Interviewer: The target is a bacterial ester cyclase, with this sequence: MSEQNKQIVRHYFEGLDAQKSPPAEWVTPEFILHIAGSPDMNLNAALEFSVGLVTAVPNLTHPIVELVAEGDKVSYRGRYEGTQSAPYLGAMGPSGVLSATGAGVFRIADGKVAELWIWPDTMTVLQQLGVLPQQG

The starting minibinder is: SFSFFFFLFLFLLAAHNEEAQRFAAENYDDMKEDYKEFKRDLQKYQKKLRNEKDEEEKEELRKKHAASIEKFASKMARFQNEVADIQRRSQ

The two are predicted to dock like this:
């Protein structure tokens, strides 16, 4: 079960990168995305959120650094990598590079992702995309 | 719903510049139709991917789904870049 659940998470990120949105075949219909500091999003809201980010960073990928599985949960450490070619929230970053970290927890049900909590490094992401000022 | 917030966001990008606001208003109907097509395509490909069992057909559907998102995202990027250019020229 632990290795099967890790593989489901690998399929999720592969689909996310290839399809530019949470992959419908790897999430449950009642999928909920929890982004720290933001209101919860159902699948349709998460899809539209993904489009906003892909608009700004069309080559965005989510490399996995580490997966740890227990029961119906998989925790991950990962990255957000890409190059900005359009504004995000009206802003352009100083270098156009997005390279940041994040972590989260997946809940697996019925062989698919039912719930996802993510804690991205929001300060770095927003600074790199020009939404927040850079330090020094 | 998100469709309302999406269009409100387009106008907020241009909110403090009269030329940018006119550009947004002139493109509103086209962007609205593009957004509707994008939503229809999303629903179509999500449904097909959930029901398809053949791996070759699933891969083709994944490519079509990605292409639909890239098409809409590209239109959004061009719109946002033009708004940014208008605002920069007005400085």
């Amino acid at each position: 079960m632990s290795e099967q659940n890790k593989q489901i998470v690998r399929h999720y990120f592969e689909g996310l990168d290839a399809q530019k949105s949470p992959p419908a075949e790897w999430v449950t219909p009642e999928f909920i995305l929890h982004i720290a500091g933001s209101p919860d999003m159902n699948l349709n809201a998460a899809l539209e959120f993904s489009v906003g980010l892909v608009t700004a960073v069309p080559n965005l990928t989510h490399p996995i650094v580490e997966l740890v599985a227990e029961g119906d949960k998989v925790s991950y450490r990962g990255r957000y990598e890409g190059t900005q070619s359009a504004p995000y929230l009206g802003a352009m970053g100083p270098s156009g590079v997005l390279s940041a970290t994040g972590a989260g927890v997946f809940r697996i049900a019925d062989g698919k992702v039912a719930e996802l909590w993510i804690w991205p490094d929001t300060m770095t992401v927003l600074q790199q995309l020009g939404v927040l000022p850079q330090q020094g | 719903s998100f469709s309302f917030f999406f269009f409100l966001f387009l106008f907020l990008l241009a909110a403090h510049n009269e030329e940018a606001q006119r550009f947004a208003a002139e493109n509103y109907d086209d962007m609205k139709e593009d957004y509707k097509e994008f939503k229809r395509d999303l629903q179509k490909y999500q449904k097909k991917l959930r029901n398809e069992k053949d791996e070759e057909e699933k891969e083709e559907l994944r490519k079509k789904h990605a292409a639909s998102i890239e098409k809409f995202a590209s239109k959004m990027a061009r719109f946002q870049n033009e708004v940014a250019d208008i605002q920069r020229r007005s400085q």

Designer: All structures and binding outcomes here are computed predictions, not measurements.

Interviewer: What happens with the binder mutations phenylalanine 2 to tyrosine and lysine 39 to arginine?

Designer: Predicted binding is about the same, so the starting design remains the incumbent. Tyr2, in the opening loop, keeps the packing against target Ala45 and Glu48 and adds Met41. Arg39, on helix 2, only grazes Glu48, as the lysine does.

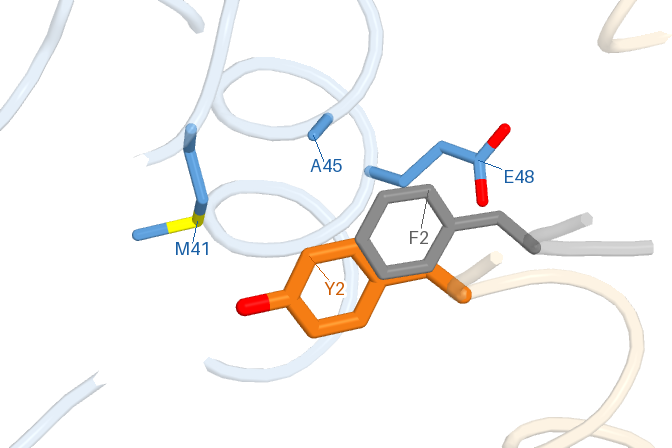
Phenylalanine 2 to tyrosine beside target Met41, Ala45 and Glu48, with the old side chain gray, the new one orange and target residues blue. Only one of the repeated predictions is pictured each time, with dashes for its possible hydrogen bonds; the description keeps to bonds found in a majority of the models.

Interviewer: And leucine 42 to methionine?

Designer: That makes a better predicted binder and becomes the incumbent. Both side chains pack from helix 2 against target Leu47, but flexible, unbranched methionine may fit more comfortably. Binder Phe38 now reaches Leu47 too, and binder His65 shifts to pack on target Gln19 and hydrogen-bond to its backbone.

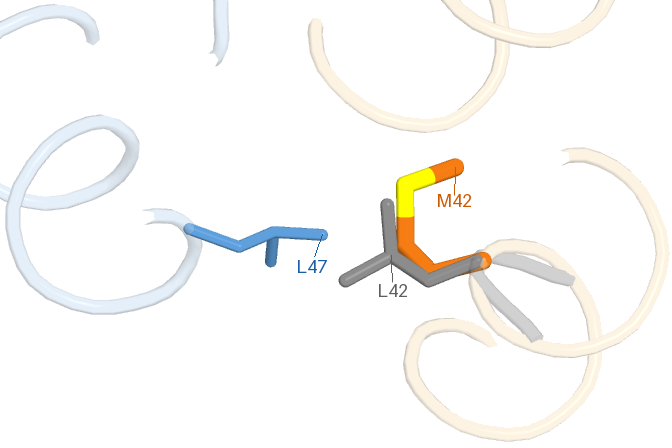
Leucine 42 to methionine beside target Leu47.

Interviewer: What about phenylalanine 11 to alanine, leucine 49 to isoleucine and arginine 62 to histidine?

Designer: Together they are predicted to be harmful, and are dropped. Arg62, on helix 3, forms a salt bridge with target Glu25, whereas the shorter, mostly neutral histidine offers only a hydrogen bond. Binder His65 also loses its hold on target Gln19. Positions 11 and 49 make little contact either way, so the lost charge pair is a plausible cause, though it isn't isolated.

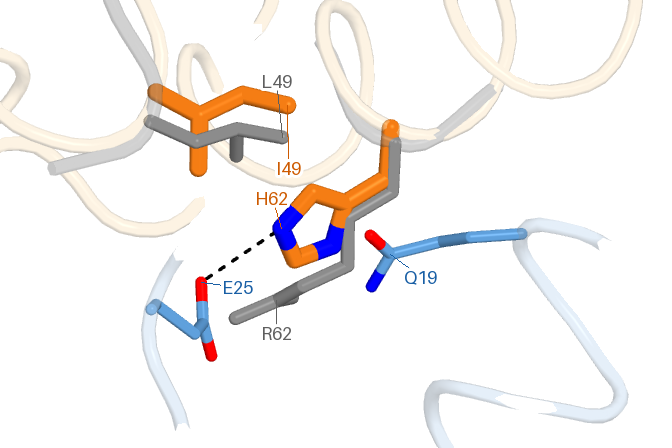
Arginine 62 to histidine and leucine 49 to isoleucine, with target Gln19 and Glu25.

Interviewer: How does alanine 73 to leucine fare?

Designer: It is a far poorer predicted binder and is discarded. Ala73, on helix 3, sits against target Val54 and Thr55. With leucine, the complex can't be modelled with confidence, so I can only infer that its branched bulk fits badly so near the target's helix.

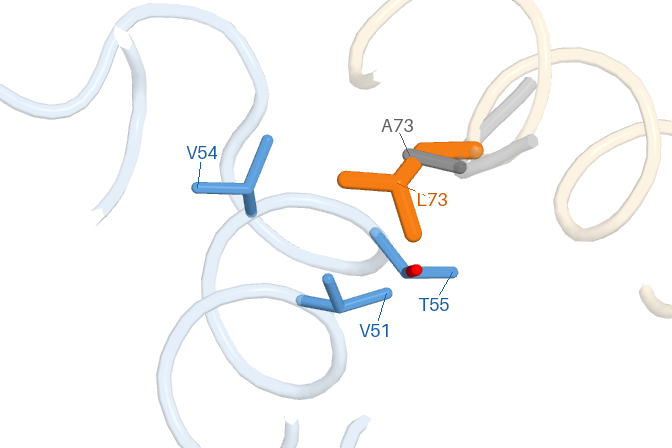
Alanine 73 to leucine, laid onto the earlier pose beside target Val51, Val54 and Thr55.

Interviewer: Take histidine 65 to lysine with isoleucine 69 to valine.

Designer: Predicted binding improves, and both helix 3 mutations are kept. His65 engages only target Gln19. Lys65 packs on Gln19 and hydrogen-bonds to it, to Ser21 and to the backbone of Pro22, so a long chain tipped with an amine seems to suit this polar loop. Val69 still rests on target Lys20 and adds Val54. Either mutation could contribute.

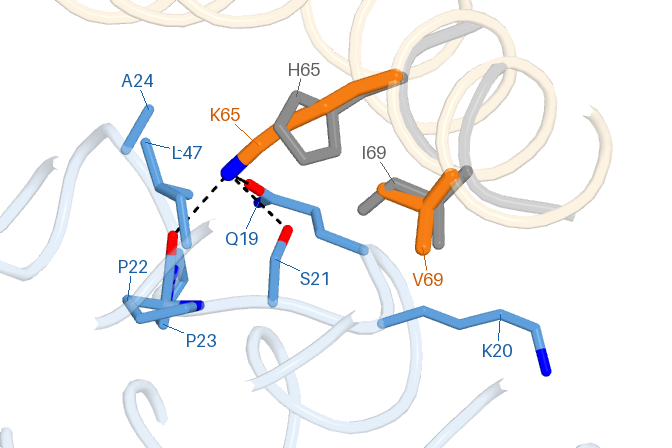
Histidine 65 to lysine and isoleucine 69 to valine, with target Gln19, Lys20, Ser21 and Pro22.

Interviewer: What comes of phenylalanine 4 to leucine, lysine 58 to leucine and asparagine 81 to leucine?

Designer: The trio is predicted to be helpful and forms the new incumbent. On helix 3, Asn81 only skims the target loop from Ser85 to Pro87, while Leu81 packs on Pro87, a natural partner for a nonpolar side chain. Position 4 makes no lasting contact either way, and position 58 gives up a faint touch on target Glu25. Binder Arg50 also gains contact with target Ala24, so the credit can't be assigned.

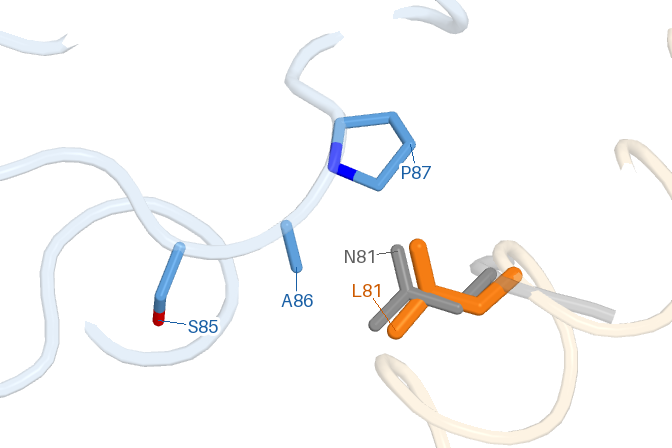
Asparagine 81 to leucine beside target Ser85, Ala86 and Pro87.

Interviewer: And leucine 4 to phenylalanine, phenylalanine 6 to glutamate and alanine 20 to valine?

Designer: This variant is a better predicted binder, so all three are carried forward. The restored Phe4, on helix 1, now packs on target Gly52, where the absence of a side chain can leave room for a flat ring. Binder positions 6 and 20 stay clear of the target. Phe4 made no steady contact earlier, so its new fit may depend on the other changes.

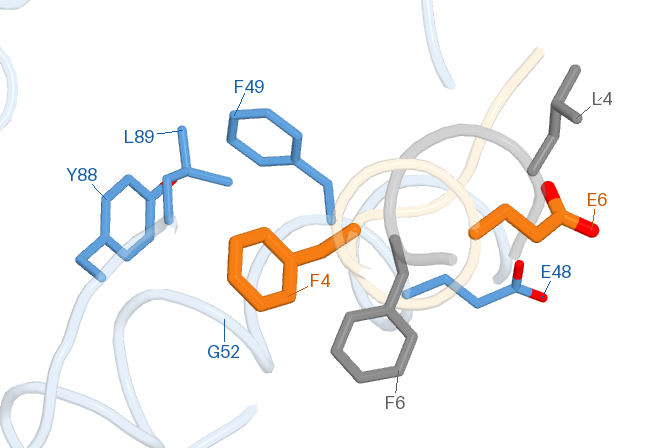
Leucine 4 to phenylalanine and phenylalanine 6 to glutamate, with the old binder laid onto the new pose near target Gly52, Tyr88 and Leu89.

Interviewer: What about phenylalanine 4 to tyrosine, phenylalanine 38 to methionine and lysine 39 to threonine?

Designer: Predicted binding falls sharply, and the incumbent stands. Tyr4 adds packing on target Tyr88 and Leu89 and a hydrogen bond to the Leu89 backbone, and Thr39 packs on target Glu48. But Met38 touches only target Val51, where the ring also covers Leu47, and binder Glu70 loses its salt bridge with target Lys20. Those losses may outweigh the new contacts.

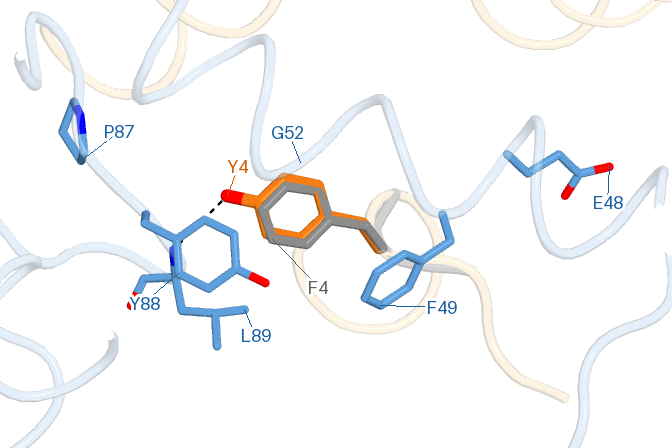
Phenylalanine 4 to tyrosine beside target Gly52, Tyr88 and Leu89.

Interviewer: Suppose we make alanine 15 to serine and histidine 16 to serine.

Designer: They are predicted to be harmless, with no gain, and aren't kept. Both lie in the binder loop after helix 1 and make no regular contact with the target, before or after.

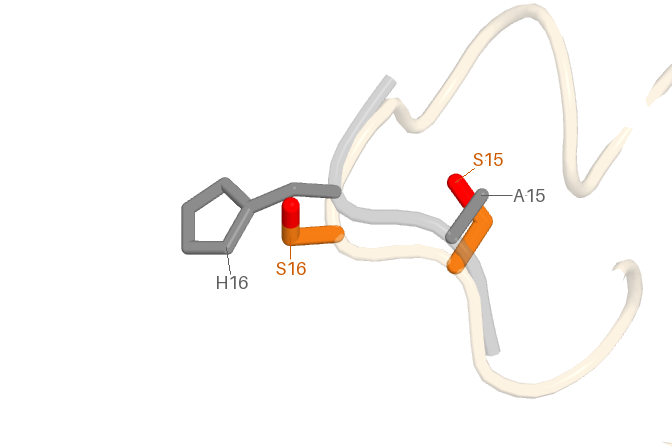
Alanine 15 to serine and histidine 16 to serine, with no target residue close enough to draw.

Interviewer: And phenylalanine 2 to leucine, aspartate 30 to glutamate and lysine 36 to aspartate?

Designer: The prediction hardly moves, so the incumbent stays. Binder Phe2 has by now left the interface, and positions 30 and 36 on helix 2 are also out of contact, which probably explains why even a charge reversal is tolerated.

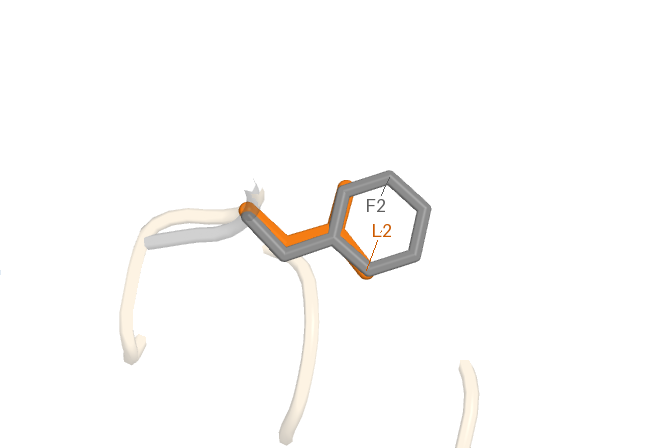
Phenylalanine 2 to leucine, with no target residue close enough to draw.

Interviewer: What do lysine 39 to tyrosine and alanine 73 to arginine do?

Designer: Predicted binding stays about level, and neither is adopted. Tyr39 trades a faint touch on target Glu48 for packing and a hydrogen bond with Asn44. Arg73 extends the alanine's contact with target Thr55 to Val54 and Pro58, and hydrogen-bonds to the Thr55 backbone. Meanwhile, binder Glu70 loses target Lys20, perhaps cancelling the gains. So size alone doesn't explain the leucine result at 73; arginine's slender chain may bend away where leucine can't.

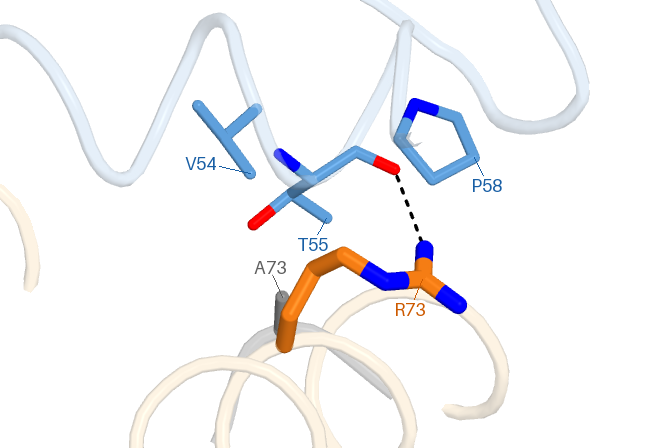
Alanine 73 to arginine beside target Val54, Thr55 and Pro58.

Interviewer: How about leucine 8 to methionine with lysine 65 to threonine?

Designer: The result is a much poorer predicted binder, which is set aside. No reliable pose emerges. Binder Leu8 has no settled contact to lose, so I suspect position 65, where threonine is probably too short to reproduce lysine's bonds to target Gln19, Ser21 and Pro22.

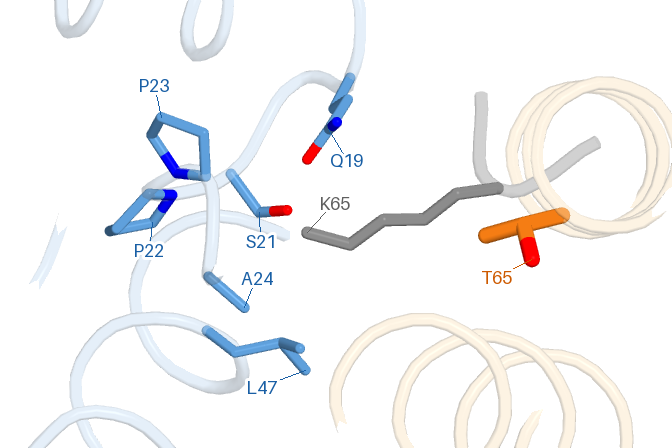
Lysine 65 to threonine, with target Gln19, Ser21 and Pro22.

Interviewer: And tyrosine 35 to tryptophan, lysine 65 to aspartate and alanine 66 to glycine?

Designer: That set is predicted to be very harmful, leaving the incumbent in place. Asp65 still hydrogen-bonds to target Gln19 and Ser21, but loses the packing on Gln19 and the bond to Pro22, whose backbone carbonyl needs a donor. Trp35, on helix 2, gains target Val51 but lacks tyrosine's hydrogen bond to Glu48. Gly66 largely withdraws from Gln19 and may loosen helix 3. Any of these could matter.

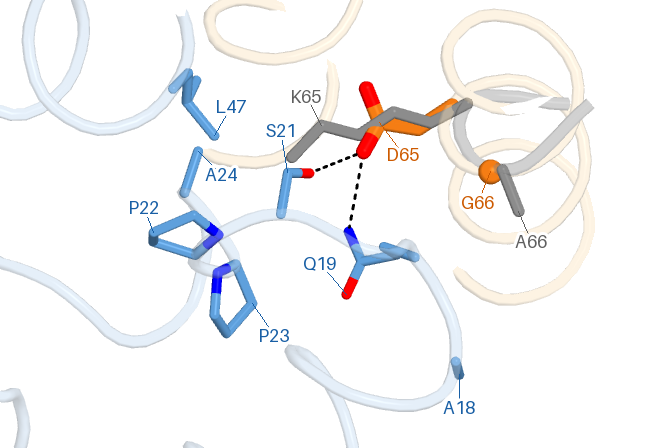
Lysine 65 to aspartate and alanine 66 to glycine, with target Gln19, Ser21 and Pro22.

Interviewer: What follows from phenylalanine 11 to valine, arginine 50 to phenylalanine and glutamine 87 to glutamate?

Designer: There is no real change in predicted binding, and they aren't retained. At the end of helix 2, Phe50 packs on target Pro29 where Arg50 packs on Ala24, apparently an even exchange. Binder positions 11 and 87 remain off the interface.

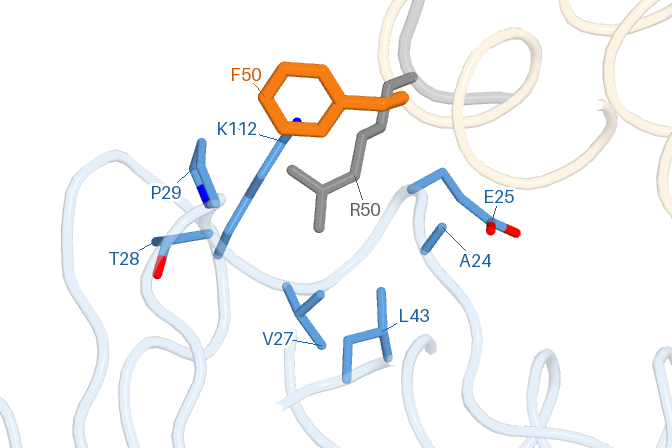
Arginine 50 to phenylalanine beside target Ala24 and Pro29.

Interviewer: And glutamate 33 to lysine?

Designer: It is predicted to be neutral, so the incumbent holds. Neither side chain at this helix 2 position engages the target, so the charge seems to matter little.

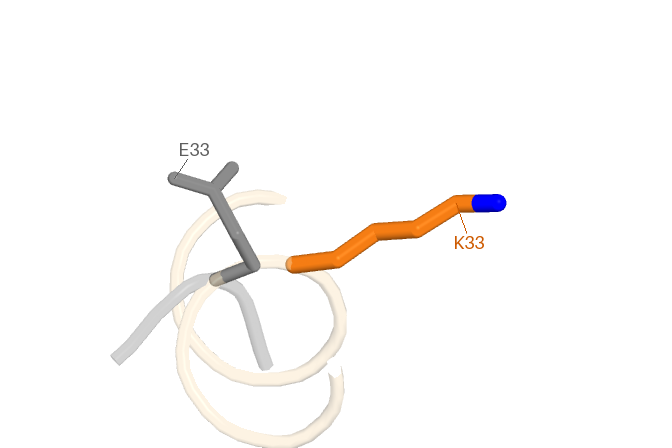
Glutamate 33 to lysine, with no target residue close enough to draw.

Interviewer: Consider phenylalanine 4 to alanine, alanine 66 to valine and alanine 73 to tyrosine.

Designer: They give a far poorer predicted binder and are rejected. Ala4 loses target Gly52, while Val66 keeps target Gln19. Tyr73 hydrogen-bonds to target Ser50 and packs on Val51, Val54 and Thr55, but binder Phe72 loses Val51 and binder Val69 loses Lys20. The rigid ring may displace its neighbours, though removing Phe4 could also be responsible.

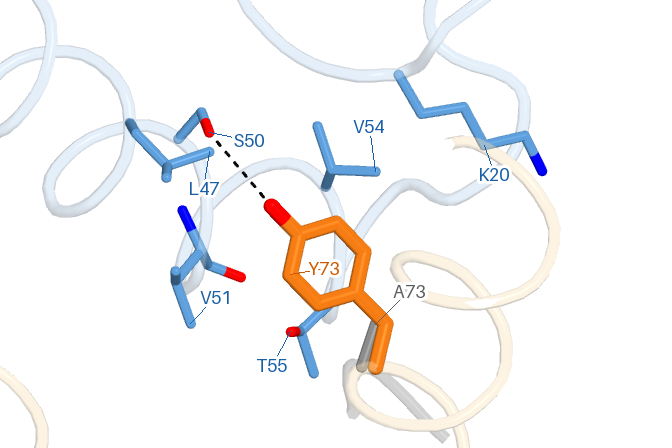
Alanine 73 to tyrosine among target Ser50, Val51, Val54 and Thr55.

Interviewer: What about phenylalanine 4 to leucine, leucine 49 to glutamine and alanine 77 to glycine?

Designer: Predicted binding suffers badly, and none is kept. The complex has no trustworthy pose, so explanations are tentative. The mutations remove the ring on target Gly52, replace the leucine against target Glu25 and put a flexible glycine into helix 3. An earlier incumbent carried Leu4, so that mutation alone may not explain the drop.

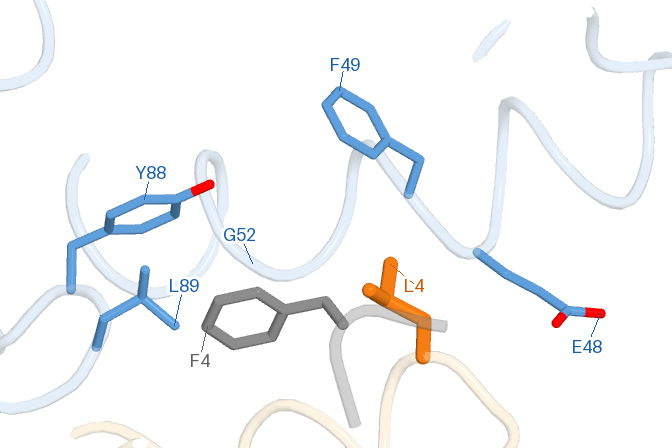
Phenylalanine 4 to leucine, laid onto the earlier pose near target Gly52, Tyr88 and Leu89.

Interviewer: And phenylalanine 72 to tyrosine?

Designer: It is predicted to be harmless but no better, so Phe72 stays. Either ring packs from helix 3 against target Val51, and the hydroxyl finds no partner on the target.

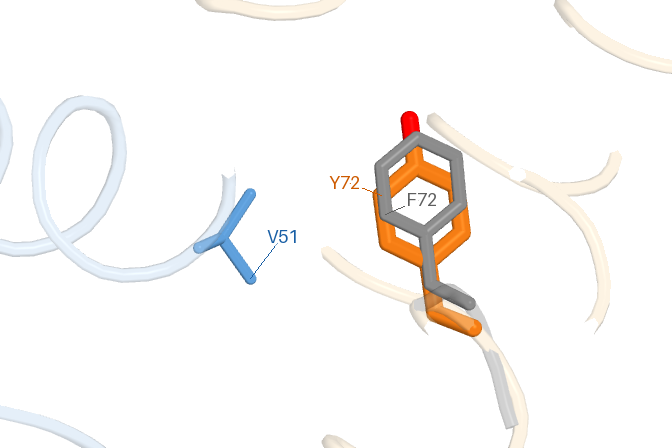
Phenylalanine 72 to tyrosine beside target Val51.

Interviewer: Which design comes out best overall?

Designer: The incumbent carrying Glu6, Val20, Met42, Leu58, Lys65, Val69 and Leu81, with Phe4 restored. It is a far better predicted binder than the start, with a confidently modelled interface.

Its sequence is: SFSFFEFLFLFLLAAHNEEVQRFAAENYDDMKEDYKEFKRDMQKYQKKLRNEKDEEELEELRKKKAASVEKFASKMARFQLEVADIQRRSQ

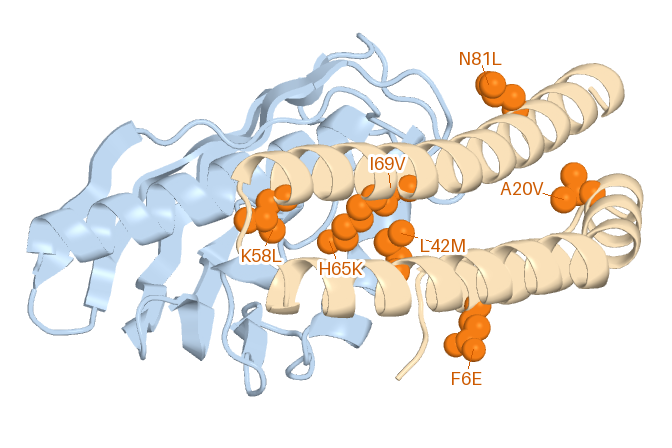
The whole final complex, with the target pale blue, the binder pale orange and side chains that differ from the start as orange spheres.

Interviewer: What does this target want from a binder?

Designer: The predictions favor nonpolar cover for the target helix from Leu47 to Thr55: methionine at binder position 42, aromatic rings at 38 and 72, phenylalanine at 4 over target Gly52, and Ala73 and Met76 against target Thr55. Binder Leu81 adds packing on the target's Ala86 and Pro87.

Around that patch, they favor well-placed polar partners: binder Lys65 donating hydrogen bonds to target Gln19, Ser21 and Pro22, and binder Arg62, Glu70 and Tyr35 paired with target Glu25, Lys20 and Glu48, respectively.

They disfavor leucine at binder position 73. Less certainly, since other mutations came along, they argue against tyrosine there, short side chains at 65, glycine in helix 3, and giving up Phe4, Phe38 or Arg62. Binder positions 15, 16, 30, 33 and 36 appear tolerant, and extra contacts are not worth pursuing at the expense of established ones.